A protein surface that mixes small hydrophobic side chains with lysines and glutamates poses a double problem: a binder has to cover the nonpolar parts while accommodating charges of both signs. The target here was an HMA domain-containing protein, which presented such a surface across two helices and a loop, and the binder was an antibody Fv. All structures and outcomes below came from a computer model, and real binding may differ.

Target sequence: MANITLTVKGMSCMGCVKSVKGVLEAIKGVSKVDVDLASGKTIIEYDAPIDVSVFEKAIDEAGFEVEQ

Starting design: VH: QITLKESGPTLVKPTQTLTLTCSFSGFSLSTSRVWAGWIRQPPGKALEWLALINHDDEKHHTTSLKTRLTISKDTSKNQVVLTMTNMDPVDTATYYCARTGEGASYWSDRFAIWGQGTTVTVSS VL: ELVLTQPPSVSAAPGQKVTISCSGSSWNFEYLYVSWYQQLPGTAPKLLIYDDDKRPSGIPDRFSGSKSGTSATLGITGLQTGDEADYYCGTGDMISQVAVFGGGTELTVL

Computed backbone of the complex, before any changes:
Amino acid sequence: MANITLTVKGMSCMGCVKSVKGVLEAIKGVSKVDVDLASGKTIIEYDAPIDVSVFEKAIDEAGFEVEQ
Amino acid sequence: QITLKESGPTLVKPTQTLTLTCSFSGFSLSTSRVWAGWIRQPPGKALEWLALINHDDEKHHTTSLKTRLTISKDTSKNQVVLTMTNMDPVDTATYYCARTGEGASYWSDRFAIWGQGTTVTVSS
Amino acid sequence: ELVLTQPPSVSAAPGQKVTISCSGSSWNFEYLYVSWYQQLPGTAPKLLIYDDDKRPSGIPDRFSGSKSGTSATLGITGLQTGDEADYYCGTGDMISQVAVFGGGTELTVL
């Protein structure tokens, strides 16, 4: 079980939160995604070796940006 | 025993709106955490996914038909409904309803339970 | 958007082994689970394999799945004439949040 926290920019409503959560939950090995709209804080739990760039690329292609 | 049964017209004319109903038994749409939806198959051709809906009323539609499709559920009747506007002869197909397994985290990739399908012909 | 490509047909003799491939057209396919469906003539599709390599209850172990890189594979051993069917791979495209099926593969048992 691994855990990572990313900050996602560009989310303005619960529809954006659902989109980010949906795209991340579709990644093989991801077990749980928690997204906080106000802060952009996104907590990803996963049980496979997944490089963080996979999460960043998925978020970017969904139309959002990970804060560096 | 979980079963899914499609119902609706078998013949529609071009430009008409198609409404298909999927009736579920053996589980409750109001309490089950599943995705349910529609897949079609033109005669002799491949499966084509159309739409999905889940317990939270989240909905997804195939991109090419998004403006023509509406999916909804009636939890009091334990049914999922597909509406497709402006029917054309190329929409002639067998229409299947299908459901994911319980507790699926994926909205789309495990259609574990299928109805028998209903054939819809679009002809003048 | 993601396209799943399968060979249009495969054939083998009874008792033999056949494999059916499914390749994805986009970068994200590697990170998606693949399902396989059997469609016997005149019937609805039936789930054979889910999560790349798992069998639902009631599916014999002569059906197997695997996935490596950009390709998923359905394997069928001990072929029987009752295995003549169309076989589809399927997955979800996480970018557009849609389901996708391959074009299907017709299996003939000669």

Binder residues are marked HC (heavy chain) or LC (light chain), and unmarked residues belong to the target. Numbering runs sequentially along each chain and follows no antibody scheme.

The first candidate, HC Y106E with LC Y31F/Y33L, was predicted to be harmful relative to the start. HC Y106 had rested on E25 and LC Y33 on K28, while LC Y31 touched V54 and shared a backbone hydrogen bond with K28. A glutamate beside E25 could have been repelled, but the candidate could not be placed reliably, so this remained a guess.

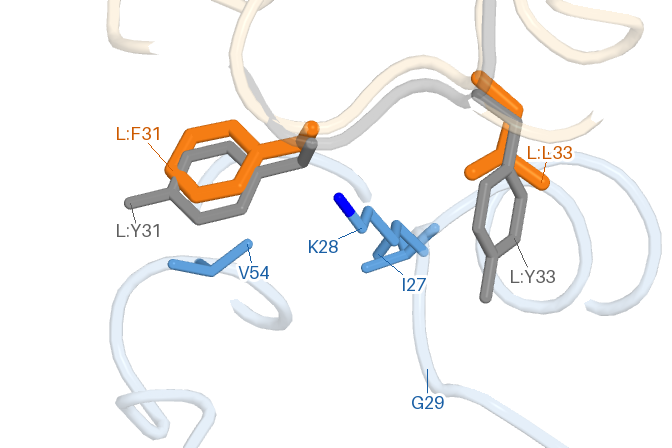
LC Y31F/Y33L laid onto the earlier pose, with old side chains in gray, new ones in orange, and target I27, K28, G29 and V54 in blue. The close-ups each come from a single predicted structure, whose polar contacts are dashed; the description keeps to bonds found in a majority of the models.

Combining HC Y106F with LC W27S/Y31D was also predicted to do harm. LC W27 had covered K57, A58 and E61 and hydrogen-bonded to E61. No dependable pose emerged, perhaps because two small polar residues could not replace the aromatic surface facing that helix.

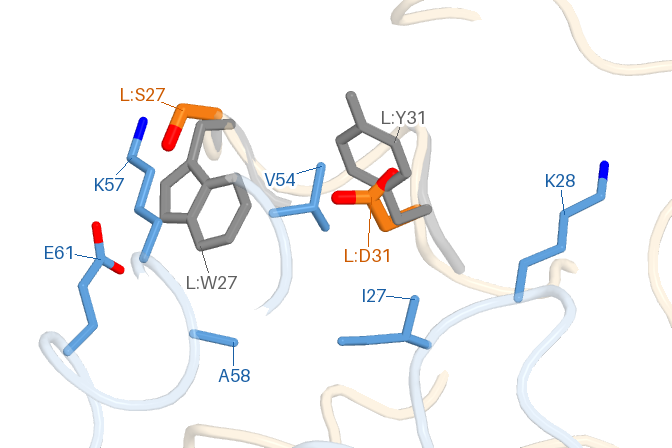
LC W27S/Y31D overlaid on the earlier pose, near target K28, V54, K57, A58 and E61.

LC M94V/I95F was predicted to be very helpful and became the best design so far. LC M94 had touched V23 and I27, whereas valine kept only V23. LC I95 had lain against charged E61, but phenylalanine reached I27, V54 and A58, a nonpolar patch that plausibly suited a broad ring. The pose shifted: HC Y106 met V23, HC E58 hydrogen-bonded to S19, LC W27 let go of E61, and HC R33 came near the like charge of K18. Both edits were carried forward.

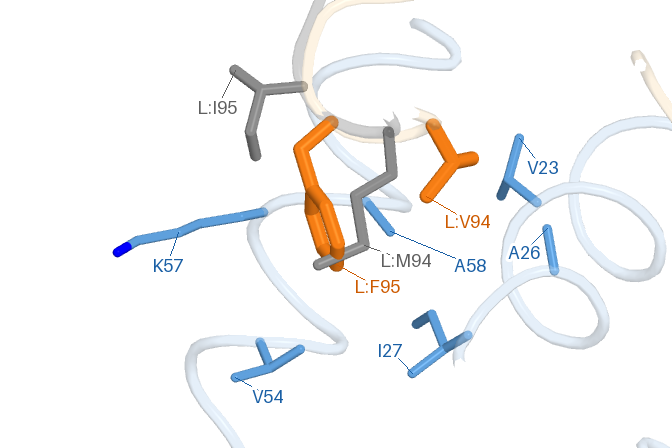
LC M94V/I95F among target V23, I27, V54 and A58, with the old binder laid onto the new pose.

On that background, LC Y33M/D52I/S96K was predicted to be very harmful. LC D52 had formed a salt bridge with K28, which isoleucine could only lean against. LC M33 kept the tyrosine's contact with K28 but lost A26, and LC 96 only grazed E61 either way. Taking a charged partner from K28 seemed the likeliest cost.

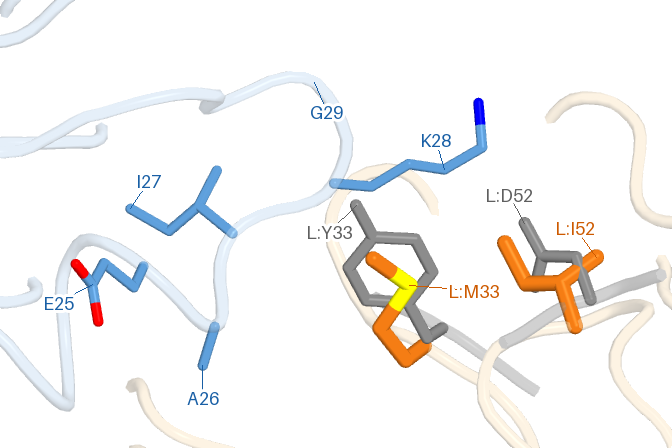
LC Y33M/D52I beside target A26, I27 and K28.

The prediction for HC R33S with LC W27F/F95V was one of considerable harm. Serine removed the positive charge near K18, but the other edits shrank the ring on K57 and took away the one on I27, V54 and A58. The lost packing may have outweighed any relief, although there was no trustworthy pose to inspect.

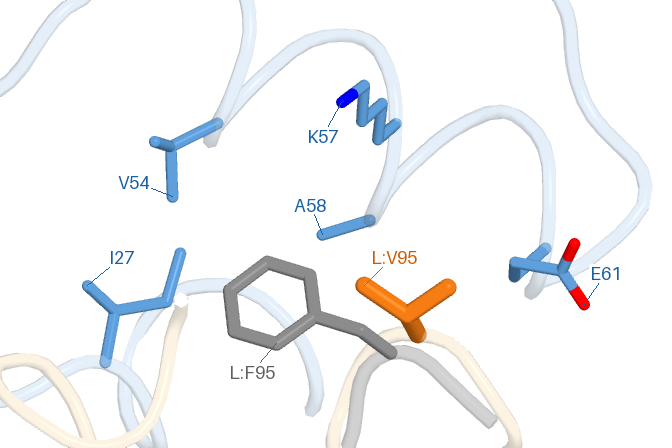
LC F95V with target I27, V54, K57, A58 and E61.

LC W27D/Y31Q/D52G likewise came out as very harmful in the prediction. It replaced the tryptophan on K57, the tyrosine on I50 and V54, and the aspartate paired with K28. The model could not settle on a placement, so these losses could not be told apart.

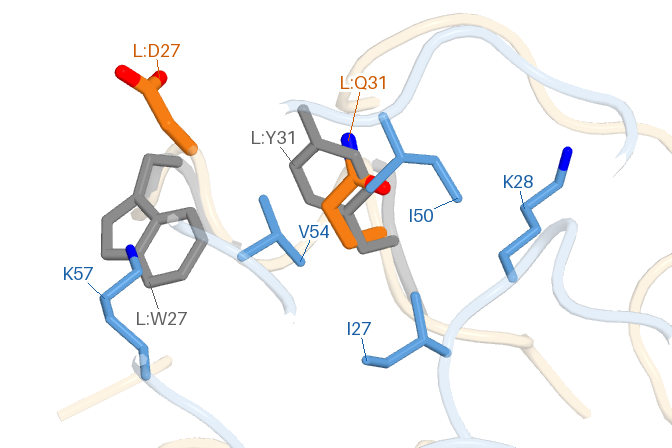
LC W27D/Y31Q near target K28, I50, V54 and K57.

Moving the phenylalanine one position along, through LC V94F/F95L, was predicted to be strongly harmful. LC F94 reached A26, I27 and A58 as well as V23, but LC L95 left the nonpolar patch for E61. The heavy chain lost its hydrogen bond to S19 and its contact with V23, and LC K67 approached K28. A ring at LC 94 apparently could not stand in for one at LC 95.

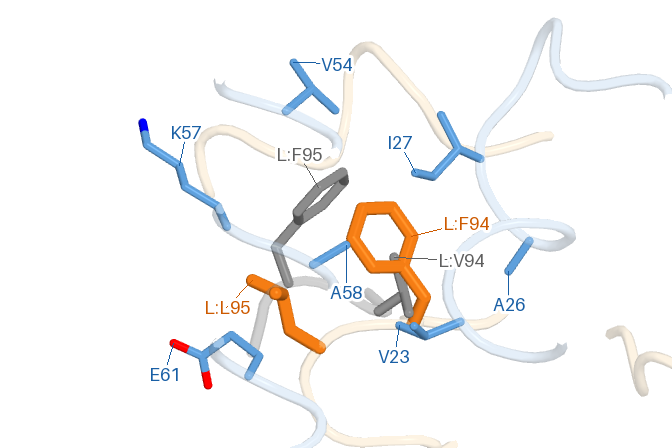
LC V94F/F95L among target V23, A26, I27, V54, A58 and E61.

Substantial harm was also predicted for LC Y33M/D52P. Methionine again lost A26, and proline touched K28 without balancing its charge. This resembled the earlier candidate with LC D52I and again pointed to the salt bridge, though the shared methionine could have contributed.

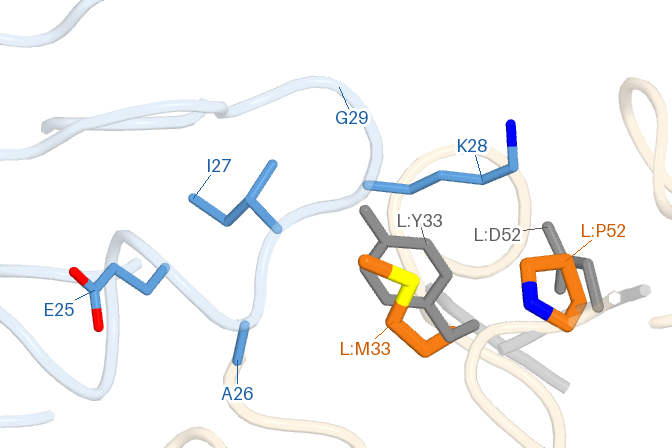
LC Y33M/D52P next to target A26, K28 and G29.

HC R33V with LC L32Q was predicted to be very harmful. Valine ended the repulsion with K18 but found no lasting contact, and LC 32 remained at the fringe of K28. Elsewhere, HC E58 lost S19, HC Y106 lost V23, and LC K67 drew near K28. These indirect changes may have mattered, since the edited residues' own contacts did not explain the result.

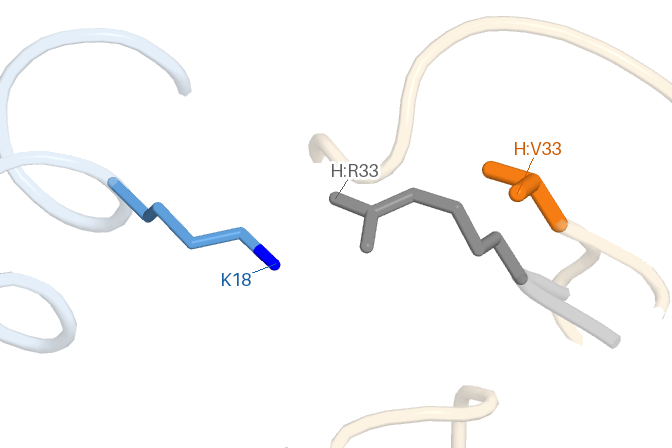
HC R33V and target K18.

Next came HC R33D/S108Y with LC S96H, which was predicted to be helpful and was carried forward whole as the best design so far. Aspartate turned the repulsion with K18 into a salt bridge. HC 108 had no stable contact before or after, and LC 96 still only brushed E61. The charge reversal offered the clearest explanation, but it was not tested alone.

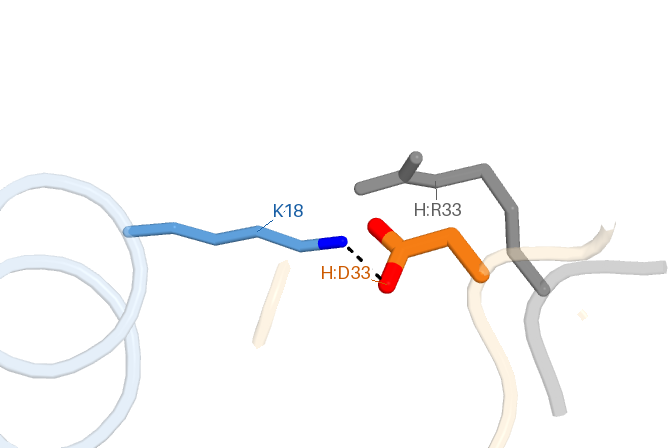
HC R33D and target K18.

Against this design, LC Y31F/Y33G/D52K was predicted to be highly harmful. The edits removed the hydroxyl from the tyrosine on I50 and V54, deleted the ring on A26 and K28, and made the acidic partner of K28 positive. Repulsion between lysines was plausible, but no reliable pose was available to support it.

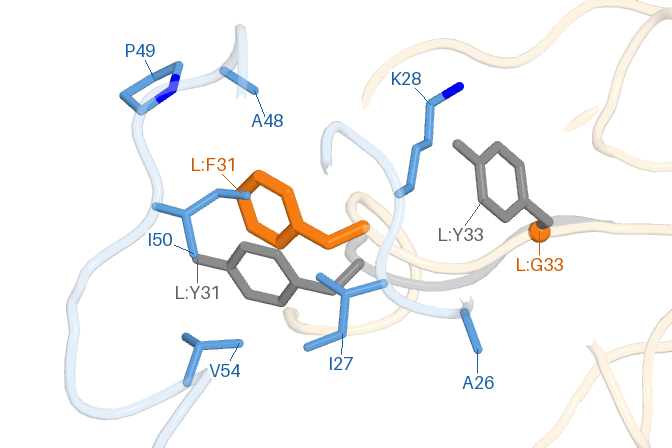
LC Y31F/Y33G superposed on the earlier pose, with target A26, K28, I50 and V54.

For LC E30N/L32W/Y33W, the predicted effect was again very harmful. LC 30 stayed marginal, LC W32 gained I27 where leucine had only skimmed K28, and LC W33 held K28 but lost A26. Meanwhile LC F95 lost I27, LC W27 traded K57 for V54, and LC K67 neared K28. The bulky rings may have displaced existing packing.

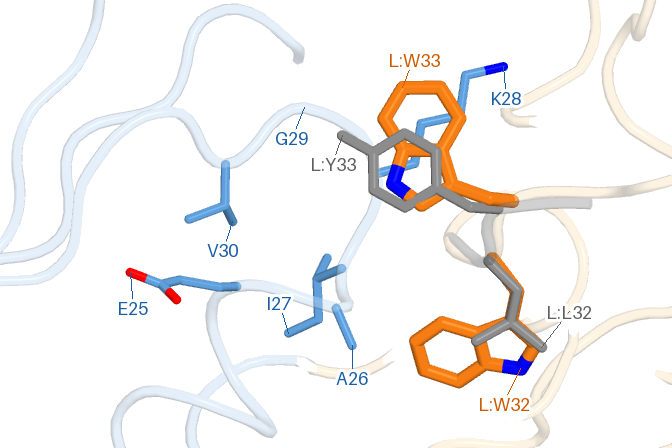
LC L32W/Y33W along target E25 to V30.

LC V94M/F95I, which restored both starting residues, was predicted to do considerable harm. Methionine added V23 to the valine's contact with A26. Isoleucine touched A58 and E61 but gave up the ring's contacts with I27, V54 and K57. LC W27 regained its hydrogen bond to E61, apparently without making up for the poorer coverage.

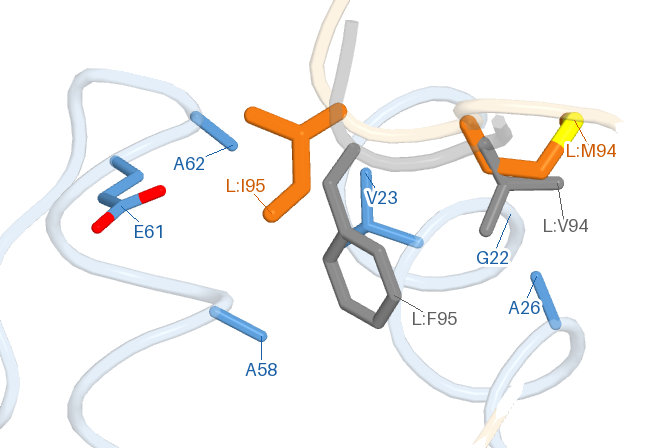
LC V94M/F95I near target V23, A26, A58 and E61, with the old binder laid onto the new pose.

Pairing the edits LC G92V/F95I was predicted to be very harmful too. LC 92 made no steady contact in either form, and LC I95 touched only E61. The binder shifted, breaking the salt bridge from HC D33 to K18 and losing light-chain contacts with I50 and A26. Loss of the phenylalanine was the common thread with the preceding candidate.

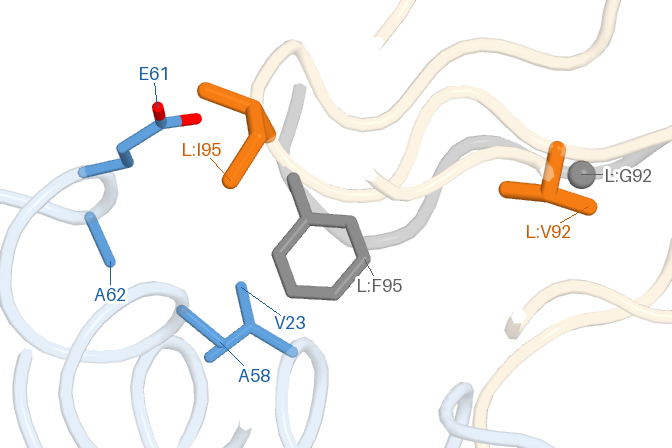
LC G92V/F95I near target V23, A58, E61 and A62, with the old binder overlaid on the new pose.

LC Y33A/G92V/V94M was predicted to be helpful and became the best design so far. Alanine gave up the tyrosine's packing on A26 and K28, LC V92 just reached A26, and LC 94 moved from A26 to V23 and I27. In a shifted pose, HC Y106 lay against K28 and hydrogen-bonded to the backbone of G29, while HC Y108 bonded to the backbone of A26. The K18 salt bridge was lost, as were the contacts of LC Y31 with I50 and LC F95 with I27. Removing the ring at LC 33 may have made room for the heavy-chain tyrosines. Both other edits had fared badly alongside LC F95I, which cast further suspicion on that isoleucine.

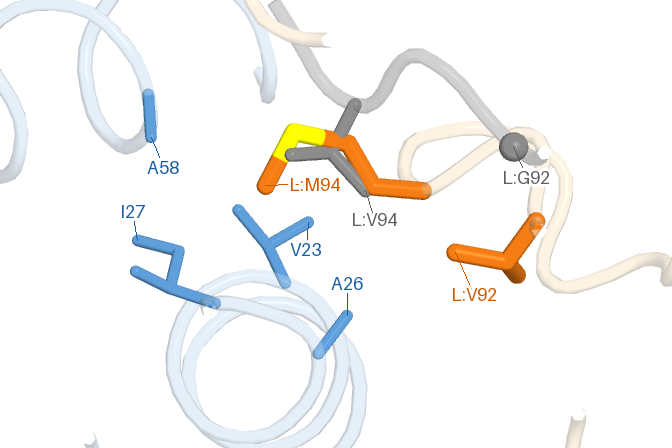
LC G92V/V94M among target V23, A26, I27 and A58.

That candidate was the best overall, predicted to be far better than the start and with a confidently modelled interface. It differed from the start by HC R33D/S108Y and LC Y33A/G92V/I95F/S96H.

Final design: VH: QITLKESGPTLVKPTQTLTLTCSFSGFSLSTSDVWAGWIRQPPGKALEWLALINHDDEKHHTTSLKTRLTISKDTSKNQVVLTMTNMDPVDTATYYCARTGEGASYWYDRFAIWGQGTTVTVSS VL: ELVLTQPPSVSAAPGQKVTISCSGSSWNFEYLAVSWYQQLPGTAPKLLIYDDDKRPSGIPDRFSGSKSGTSATLGITGLQTGDEADYYCGTVDMFHQVAVFGGGTELTVL

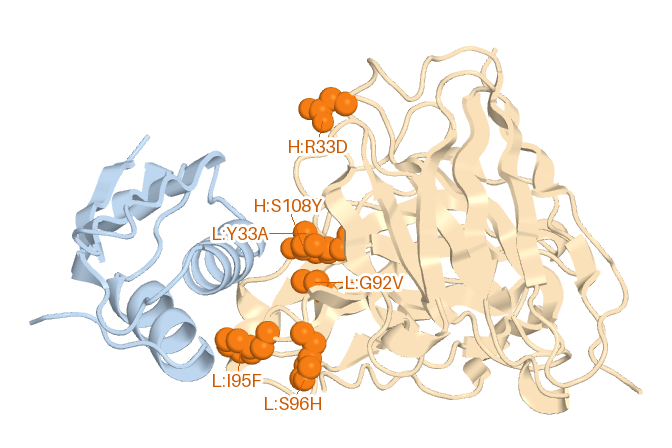
The whole final complex, with the target in pale blue, the binder in pale orange and side chains that differ from the start as orange spheres.

Overall, the predictions favored hydrophobic cover for the helices and acidic partners for the loop's lysine. In the final pose, phenylalanine at LC 95 covered V23, A58, E61 and A62, beside an aliphatic residue at LC 94 on V23 and I27. LC W27 spanned K57, A58 and E61, and LC Y31 held V54 and the backbone of K28. LC D51 and LC D52 both formed salt bridges with K28. HC Y106, HC Y108 and LC Q97 supplied hydrogen bonds to the target's backbone, in an arrangement with a small residue at LC 33. An acid facing K18 appeared useful in one pose, but the final pose did without that pairing.

Because edits always came in groups, the cautions are inferences. The predictions disfavored replacing the ring at LC 95 with an aliphatic side chain, removing the negative charge at LC 52, shrinking the aromatics at LC 27 and LC 31, and crowding LC 32 and LC 33 with tryptophans.